# Editing a nanobody against Streptomyces LldG

The target is the Streptomyces L-lactate dehydrogenase complex protein LldG, or possibly one domain of it.

Target sequence: MPESCQDDVVNASEQVGELLGSLLGPREVYVRSGVGSVADLPSEIHALARTAQEEWAAHADERIPEPSPTEVADALQVVDVGSSASLLASLATESLVWSGVMLQDQIHARQVAEQIVSRLGNEATWMTNLKLAPGPLKEVASSPVTRHTFDGVIAGANGDVFAVLLQVGDD

Starting nanobody, numbered sequentially along the chain: QVQLQESGGGLVQPGGSLRLSCAASGTTSPLLLLGWYRQAPGKERELVASITYGGRANYAESVEGRFTISRDNVKNTLYLQMNSLKPEDTAMYYCRDVLSGSWGQGTQVTVSS

Predicted structure:
């Protein structure tokens, strides 16, 4: 592979990482990005879930089993690219625990989400553990990807770069 | 690499039924997430249904209640039962191993009176 093609992938990964990093701040929100493909998403979600669980460890119920990467894959479903920016923004901003509570600025989150989706392109594969339905994000059914009482993940990859955003919460 | 081969397409009248099959070969690893996609002329390829290794299914709104995805993990075969077919369901249908990105060659479904 030519050296310049490898540099372009690393630069794109860093640009996605900077965009995702601007959504950090709320205790509930975790992000991860890097060089990788769709096949890497279950493992990268699992790694991010471990980071969140370690940060919340004083509050975690350790009797709840941690989903393995295979169980994470079993919790996921594909979403179309056209829905991915809205879901990413919602998971960055809408509390999964408390109806109507906003974790951070929606305008910023929407703008960042649109840029991330645009940078991964229309050929990216996007996945979530949420069963999408009309209504508040808190009322959306989900399959767990963490030990937390509430979790929601949106993850995408284009064969070169991946992006993951995870919201966790316990009540 | 995973090889995917679809079958079961054909011509059917509105209101009719078809069952698509997709045989997977060339791997000993479990195929964790499989999907049926379709592409009508002049349109983008779209997800129809997906199913995890554990059997959890998800459907596009346009087919929910009419189509049923299933899989046989012993035979490495993916199925799509299509009922109450409409002219709008006319498309080339593709099987995909979502995590590897591998596609089948497609099977044509035509719903016409």
């Amino acid at each position: 592979m030519p050296e310049s093609c490898q540099d372009d992938v690393v630069n794109a990964s860093e640009q996605v990482g900077e965009l995702l990093g601007s959504l950090l701040g709320p205790r509930e929100v975790y992000v991860r990005s890097g060089v990788g493909s769709v096949a890497d998403l279950p493992s990268e979600i699992h790694a991010l879930a471990r980071t969140a669980q370690e940060e919340w460890a004083a509050h975690a119920d350790e009797r709840i089993p941690e989903p393995s990467p295979t169980e994470v894959a079993d919790a996921l479903q594909v979403v179309d690219v056209g829905s991915s920016a809205s879901l990413l923004a919602s998971l960055a901003t809408e509390s999964l625990v408390w109806s109507g509570v906003m974790l951070q600025d929606q305008i910023h989150a929407r703008q960042v989400a649109e840029q991330i989706v645009s940078r991964l392109g229309n050929e990216a594969t996007w996945m979530t553990n949420l069963k999408l339905a009309p209504g508040p994000l808190k009322e959306v059914a989900s399959s767990p990807v963490t030990r937390h009482t509430f979790d929601g993940v949106i993850a995408g990859a284009n064969g070169d770069v991946f992006a993951v955003l995870l919201q966790v919460g316990d009540d | 690499q995973v090889q995917l081969q679809e079958s079961g397409g054909g011509l059917v009248q509105p209101g009719g039924s078809l069952r698509l099959s997709c045989a997977a070969s060339g791997t000993t690893s479990p195929l964790l997430l499989l999907g049926w996609y379709r592409q009508a002329p002049g349109k983008e390829r779209e997800l129809v249904a997906s199913i995890t290794y554990g059997g959890r299914a998800n459907y596009a709104e346009s087919v929910e209640g009419r189509f049923t995805i299933s899989r046989d993990n012993v035979k490495n075969t993916l199925y799509l039962q299509m009922n109450s077919l409409k002219p709008e369901d006319t498309a080339m249908y593709y099987c995909r191993d979502v995590l590897s990105g591998s596609w089948g060659q497609g099977t044509q479904v035509t719903v016409s009176s």

All structures and binding outcomes here come from computation, and none has been measured.

## Step 1: G54N, N58V and V98F

Against the target, these edits make for a worse predicted binder than the starting design, which remains our template, the best design so far. The nanobody's Val58 still rests against target Gln77 but cannot make the hydrogen bond that Asn58 did. Asn54 adds contact with target Asp74, and Phe98 keeps contact with target Val78. The lost bond may matter, though no edit is isolated.

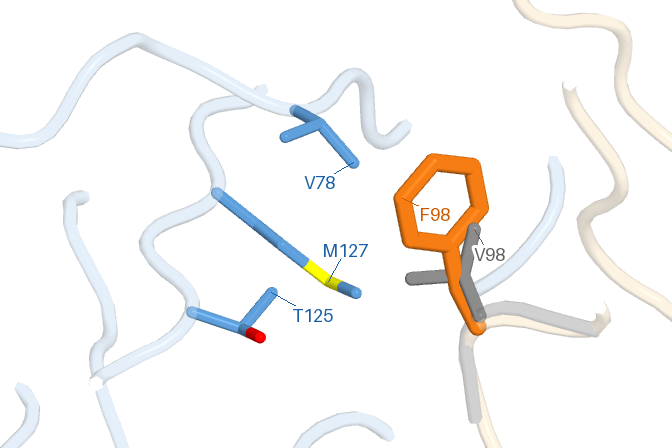
V98F beside target Val78, Thr125 and Met127, with the old side chain gray, the new one orange and target residues blue. Throughout, dashed lines are the polar contacts of just the one model drawn; the description keeps to bonds found in a majority of the models.

## Step 2: T52N, V98L and L99N

When these edits are modeled, the complex is destabilized, with no reliable placement for the nanobody. In the template, which we keep, Thr52 hydrogen-bonds to target Asp74 and Leu99 lies against target Val38, Pro42 and Met127. Polar asparagine probably suits that greasy patch poorly.

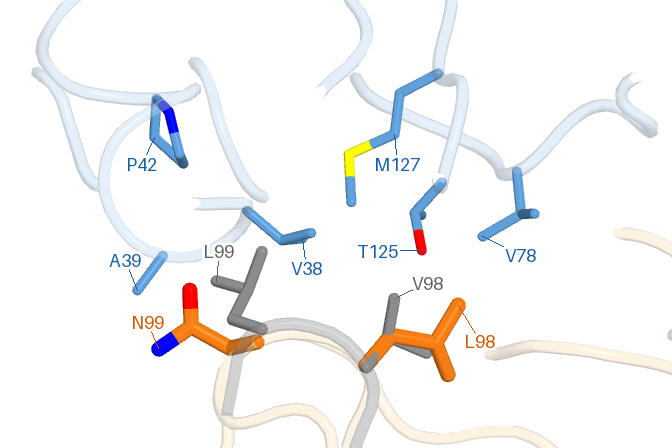
L99N and V98L laid onto the template's pose, near target Val38, Pro42, Val78 and Met127.

## Step 3: L99E

Basically, L99E pushes predicted binding sharply downward, and it is dropped. The model cannot settle on a pose. Glutamate would bring a charge to the nonpolar target patch that Leu99 covers, likely giving up water with nothing to compensate.

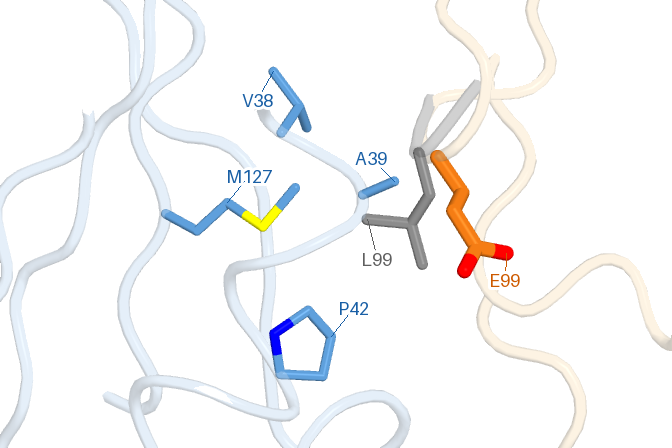
L99E laid onto the template's pose, near target Val38, Ala39, Pro42 and Met127.

## Step 4: T52H, Y53N and R56M

This trio makes for a much worse predicted binder, with no dependable pose, so the template stays. All three CDR2 positions border target Asp74: Thr52 hydrogen-bonds to it, Arg56 bonds to its backbone, and Tyr53 grazes it. Disturbing them together may undo the loop's hold.

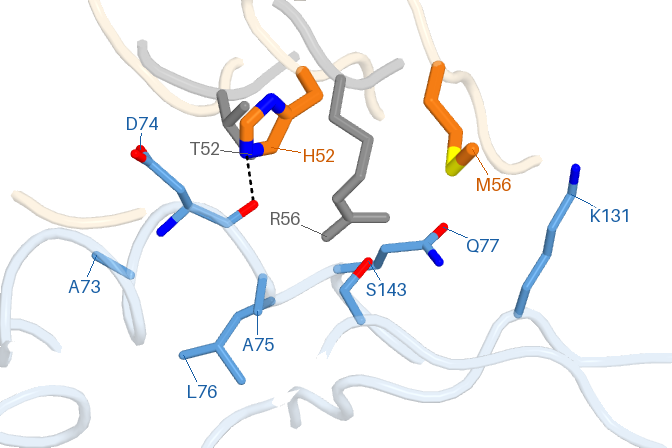
T52H and R56M near target Asp74, Ala75, Leu76 and Gln77.

## Step 5: L99M

When L99M is modeled, the complex is greatly stabilized, and this becomes the template. Met99 keeps leucine's contacts with target Val38, Pro42 and Met127, along with the backbone-to-backbone hydrogen bond to target Ala39. It also packs against Ala39. A longer, unbranched side chain plausibly molds itself better to this patch.

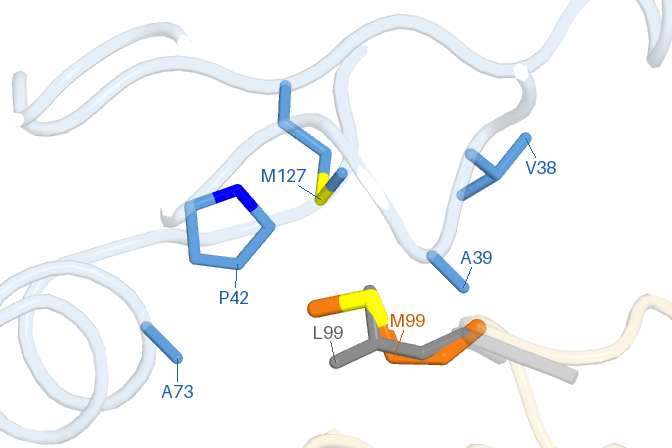
L99M among target Val38, Ala39, Pro42 and Met127.

## Step 6: L34M and N58K

This pair pushes predicted binding far downward, leaving the pose uncertain, and is discarded. The nanobody's Leu34 has no steady target contact, while Asn58 hydrogen-bonds to target Gln77. Lysine may fit poorly there, or Met34 may disturb the nanobody's own packing.

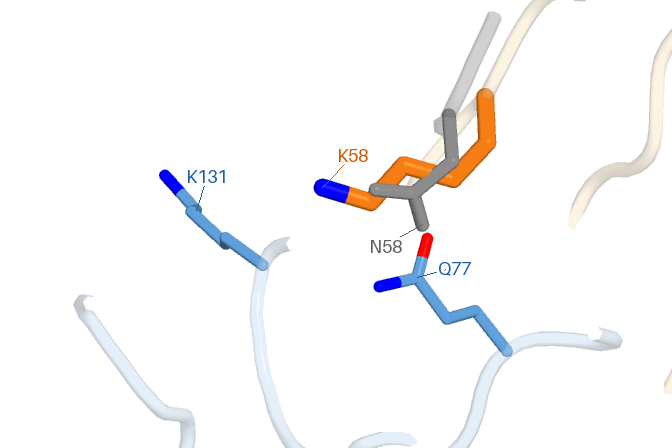
N58K near target Gln77 and Lys131.

## Step 7: R56Y, N58H and V98I

Against the target, these edits leave predicted binding about unchanged, so the template stands. Tyr56 trades arginine's hydrogen bonds to the backbone of target Asp74, Ala75 and Leu76 for packing on Asp74. His58 preserves the bond to target Gln77, and Ile98 stays against target Val78.

Elsewhere, the nanobody's Tyr53 gains a backbone hydrogen bond to Asp74, while its Arg96 loses a bond to target Thr125. Gains and losses may cancel.

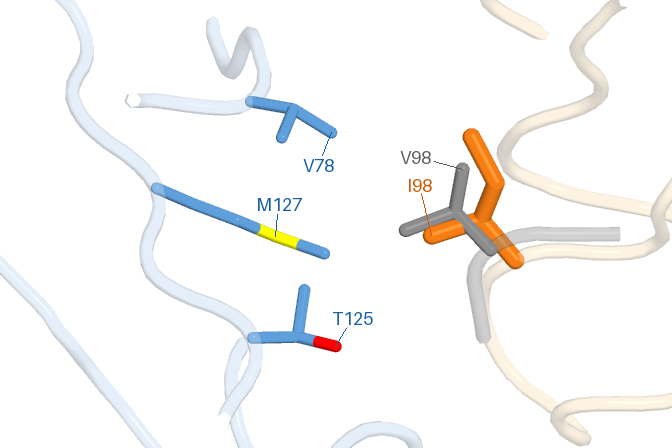
V98I beside target Val78, Thr125 and Met127.

## Step 8: L33M and R56Y

When this pair is modeled, the complex is stabilized, giving a new template. In CDR1, Met33 keeps leucine's contact with target Met127 and also reaches target Leu76, while Tyr56 again packs on target Asp74. The wider nonpolar contact may help, although neither edit is tested alone. The gain comes despite Arg96 losing its bond to target Thr125 and Val98 loosening from target Val78.

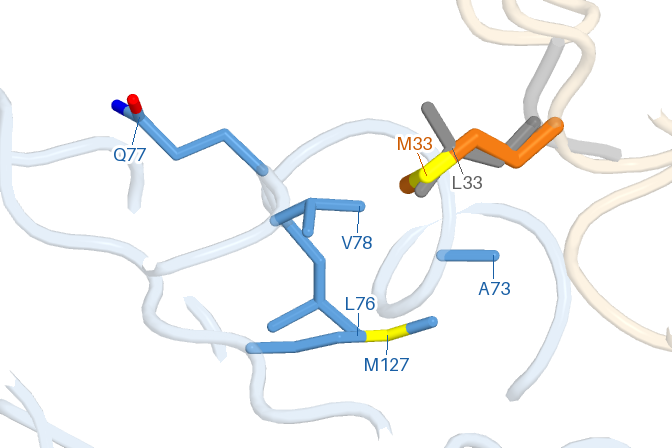
L33M near target Leu76, Val78 and Met127.

## Step 9: L32D

L32D sends predicted binding steeply downward, with no trustworthy pose, and is set aside. The nanobody's Leu32 rests on target Ala73. Aspartate would remove that nonpolar contact and put a negative charge near target Asp74, both likely penalties.

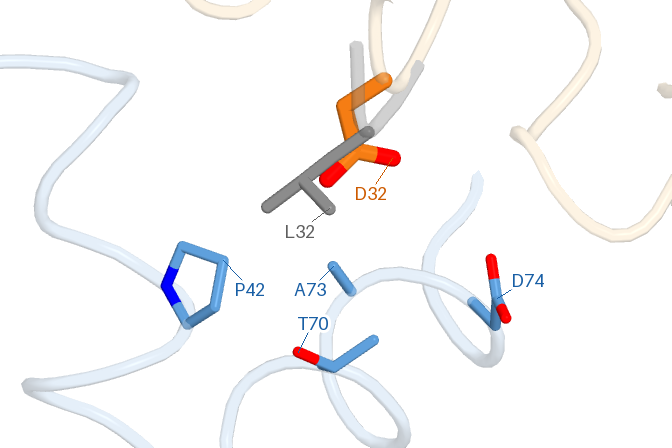
L32D near target Pro42, Thr70, Ala73 and Asp74.

## Step 10: G54L, Y56K and V98H

These edits make for a much worse predicted binder that the model cannot place, so none carries forward. In the template, Gly54 and Tyr56 both engage target Asp74, while Val98 only brushes the region around target Val78. Crowding at 54 or losing the ring at 56 could contribute, but the causes cannot be separated.

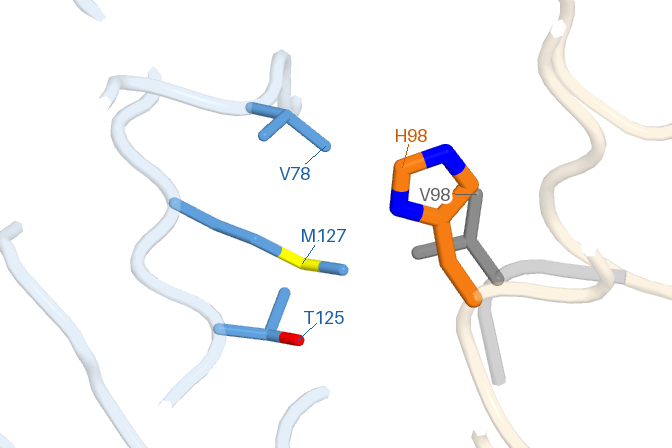
V98H near target Val78, Thr125 and Met127.

## Step 11: G54S

When G54S is modeled, the complex is destabilized, and we keep glycine. Ser54 replaces glycine's backbone hydrogen bond to target Asp74 with one from its side chain, and the nanobody's Arg96 regains its bond to target Thr125. The contacts alone do not explain the decline. Perhaps the loop needs a backbone shape that glycine adopts most easily.

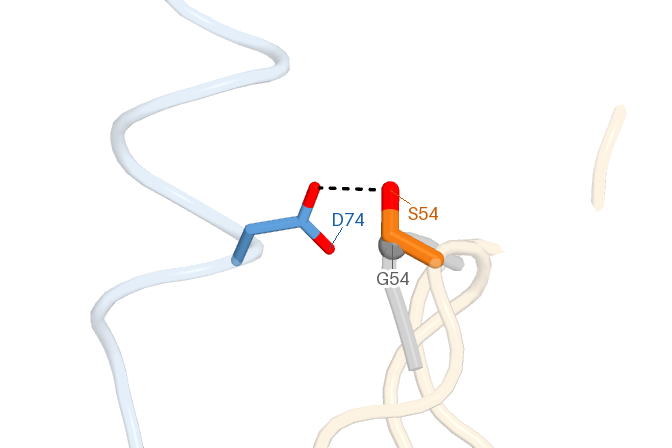
G54S beside target Asp74.

## Step 12: Y53K

Basically, Y53K pushes predicted binding a long way downward, so Tyr53 stays. Tyrosine only grazes target Asp74, and lysine only grazes Asp74 and target Thr70, forming no salt bridge. These faint contacts cannot account for the drop, although the ring might support the loop's shape.

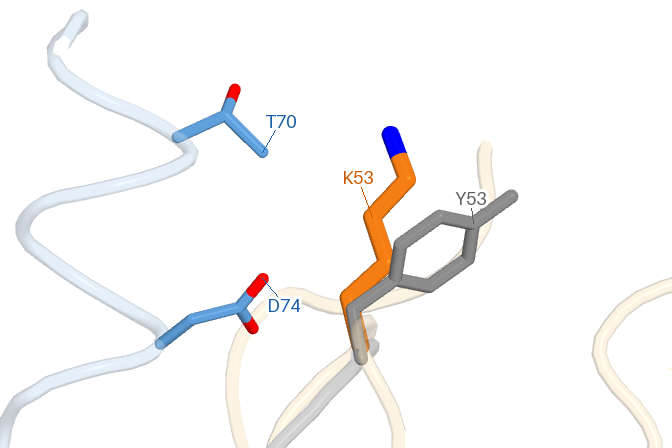
Y53K near target Thr70 and Asp74.

## Step 13: M33L and M99V

Against the target, this pair makes for a far worse predicted binder with no settled pose, and both methionines are retained. Leu33 gave a workable pose in earlier designs, so suspicion falls on Val99. It may be too short to cover target Val38, Ala39, Pro42 and Met127 as Met99 does.

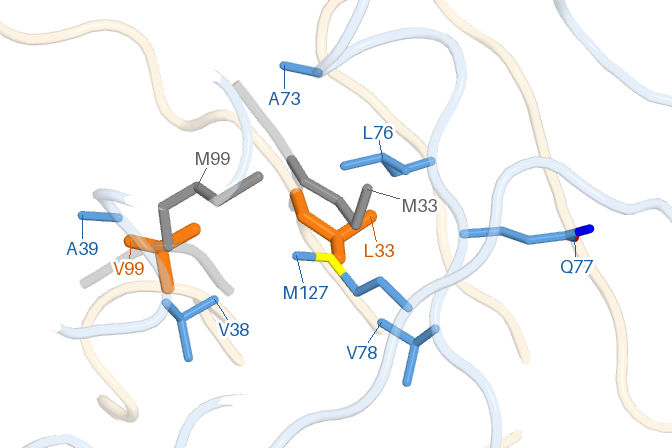
M99V and M33L near target Val38, Ala39, Leu76 and Met127.

## Step 14: T28G, N58H and V98I

When these edits are modeled, the complex is stabilized, and all three enter the template. Ile98 packs against target Val78, which Val98 had only been brushing, so its extra carbon may fill a gap. His58 lies against target Gln77 as asparagine did, and position 28 has no steady target contact before or after.

N58H and V98I also appeared in step 7 without a net gain, so the background or T28G may matter.

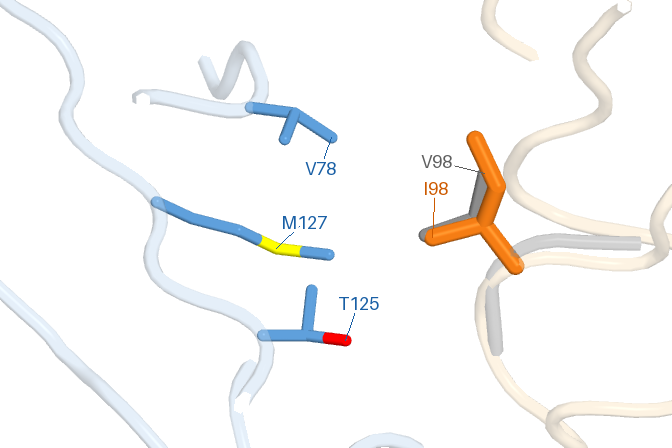
V98I beside target Val78, Thr125 and Met127.

## Step 15: G54S, Y56W and H58Y

This set drives predicted binding far downward and is not kept. Trp56 leaves target Asp74 for target Gln77 and Lys131, while Tyr58 stays on Gln77 and Met99 loses contact with target Val38. Ser54 and Tyr53 add hydrogen bonds to Asp74, to no net benefit. Serine was already unfavorable alone, and the larger rings may also shift the nanobody.

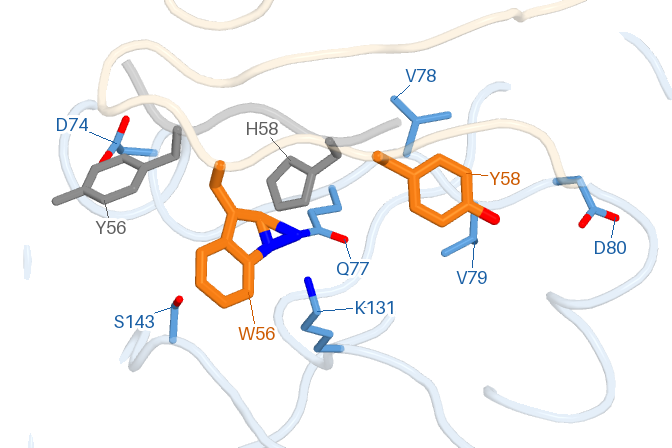
Y56W and H58Y near target Asp74, Gln77 and Lys131.

## Step 16: M99L

Returning to leucine makes for a worse predicted binder, so Met99 remains. Leu99 touches the same target residues, Val38, Ala39, Pro42 and Met127, and keeps the backbone bond to Ala39. Methionine's advantage therefore seems to lie in how well it fits, since the contact partners are identical.

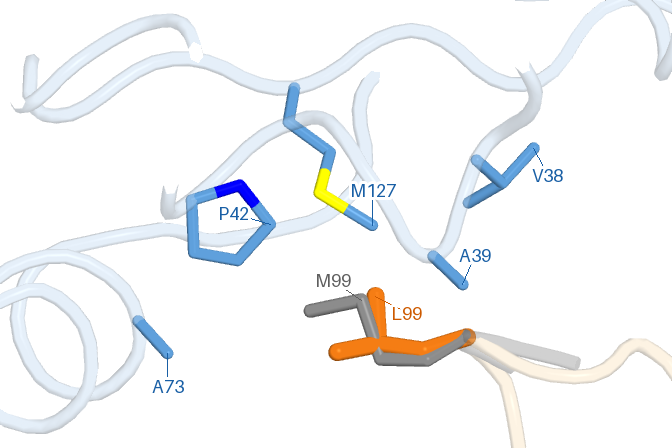
M99L among target Val38, Ala39, Pro42 and Met127.

## Step 17: Y56R, H58N and M99E

When this trio is modeled, the complex is strongly destabilized and has no clear pose, leaving the template unchanged. Arg56 and Asn58 restore starting residues that once bonded to target Asp74 and Gln77. Glu99 is the likeliest culprit, since it was damaging alone in step 3 and again brings charge to a nonpolar patch.

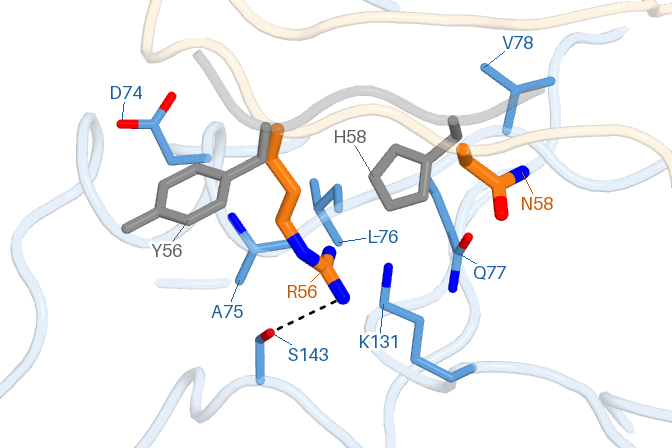
Y56R and H58N near target Asp74, Leu76 and Gln77.

## Step 18: G54Y

G54Y pushes predicted binding sharply downward and is dropped. Tyr54 keeps the backbone hydrogen bond to target Asp74 and adds packing against it, so lost contacts are not the explanation. As with serine, a side chain here may strain the loop.

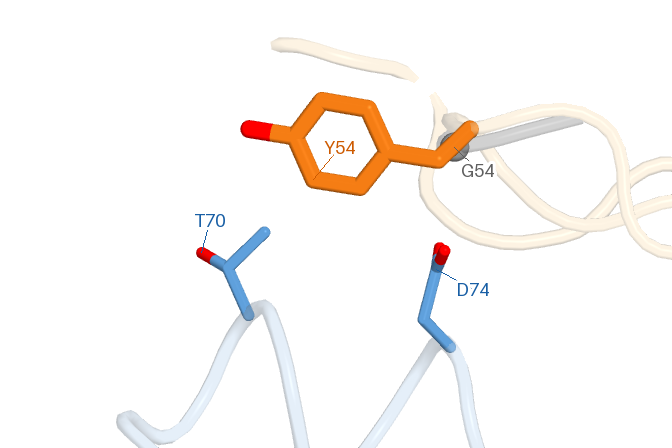
G54Y near target Thr70 and Asp74.

## The final design

The best design is the template from step 14, carrying T28G, L33M, R56Y, N58H, V98I and L99M. It is predicted to bind far better than the starting nanobody, and its interface is modeled with confidence.

Final sequence: QVQLQESGGGLVQPGGSLRLSCAASGTGSPLLMLGWYRQAPGKERELVASITYGGYAHYAESVEGRFTISRDNVKNTLYLQMNSLKPEDTAMYYCRDIMSGSWGQGTQVTVSS

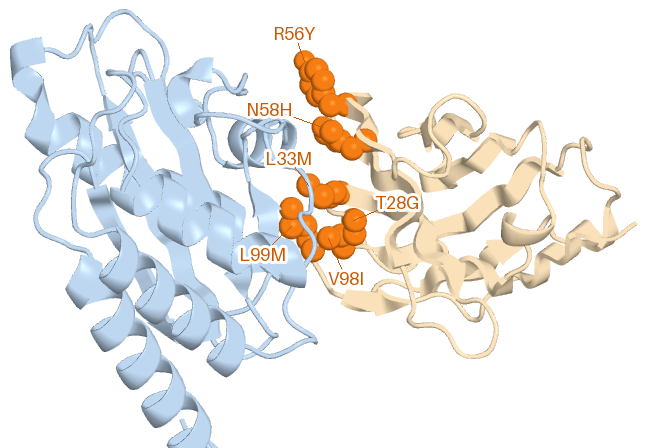
The whole final complex, with the target pale blue, the nanobody pale orange and side chains that differ from the start as orange spheres.

## What this target wants

The predictions favor nonpolar coverage, most clearly at nanobody position 99. Methionine does best there, covering target Val38, Ala39, Pro42 and Met127 while its backbone bonds to Ala39. Leu32 covers target Ala73, Met33 reaches target Leu76 and Met127, and Ile98 joins framework Leu47 against target Val78.

In CDR2, the favored arrangement surrounds target Asp74 with hydrogen bonds from Thr52 and the Gly54 backbone, plus packing from Tyr56. His58 rests on target Gln77. Support for Met33, Tyr56, His58 and Ile98 comes only from combined edits.

The predictions argue against acidic residues at 32 or 99, lysine in place of Tyr53, and replacing Gly54, even when the new side chain adds a contact.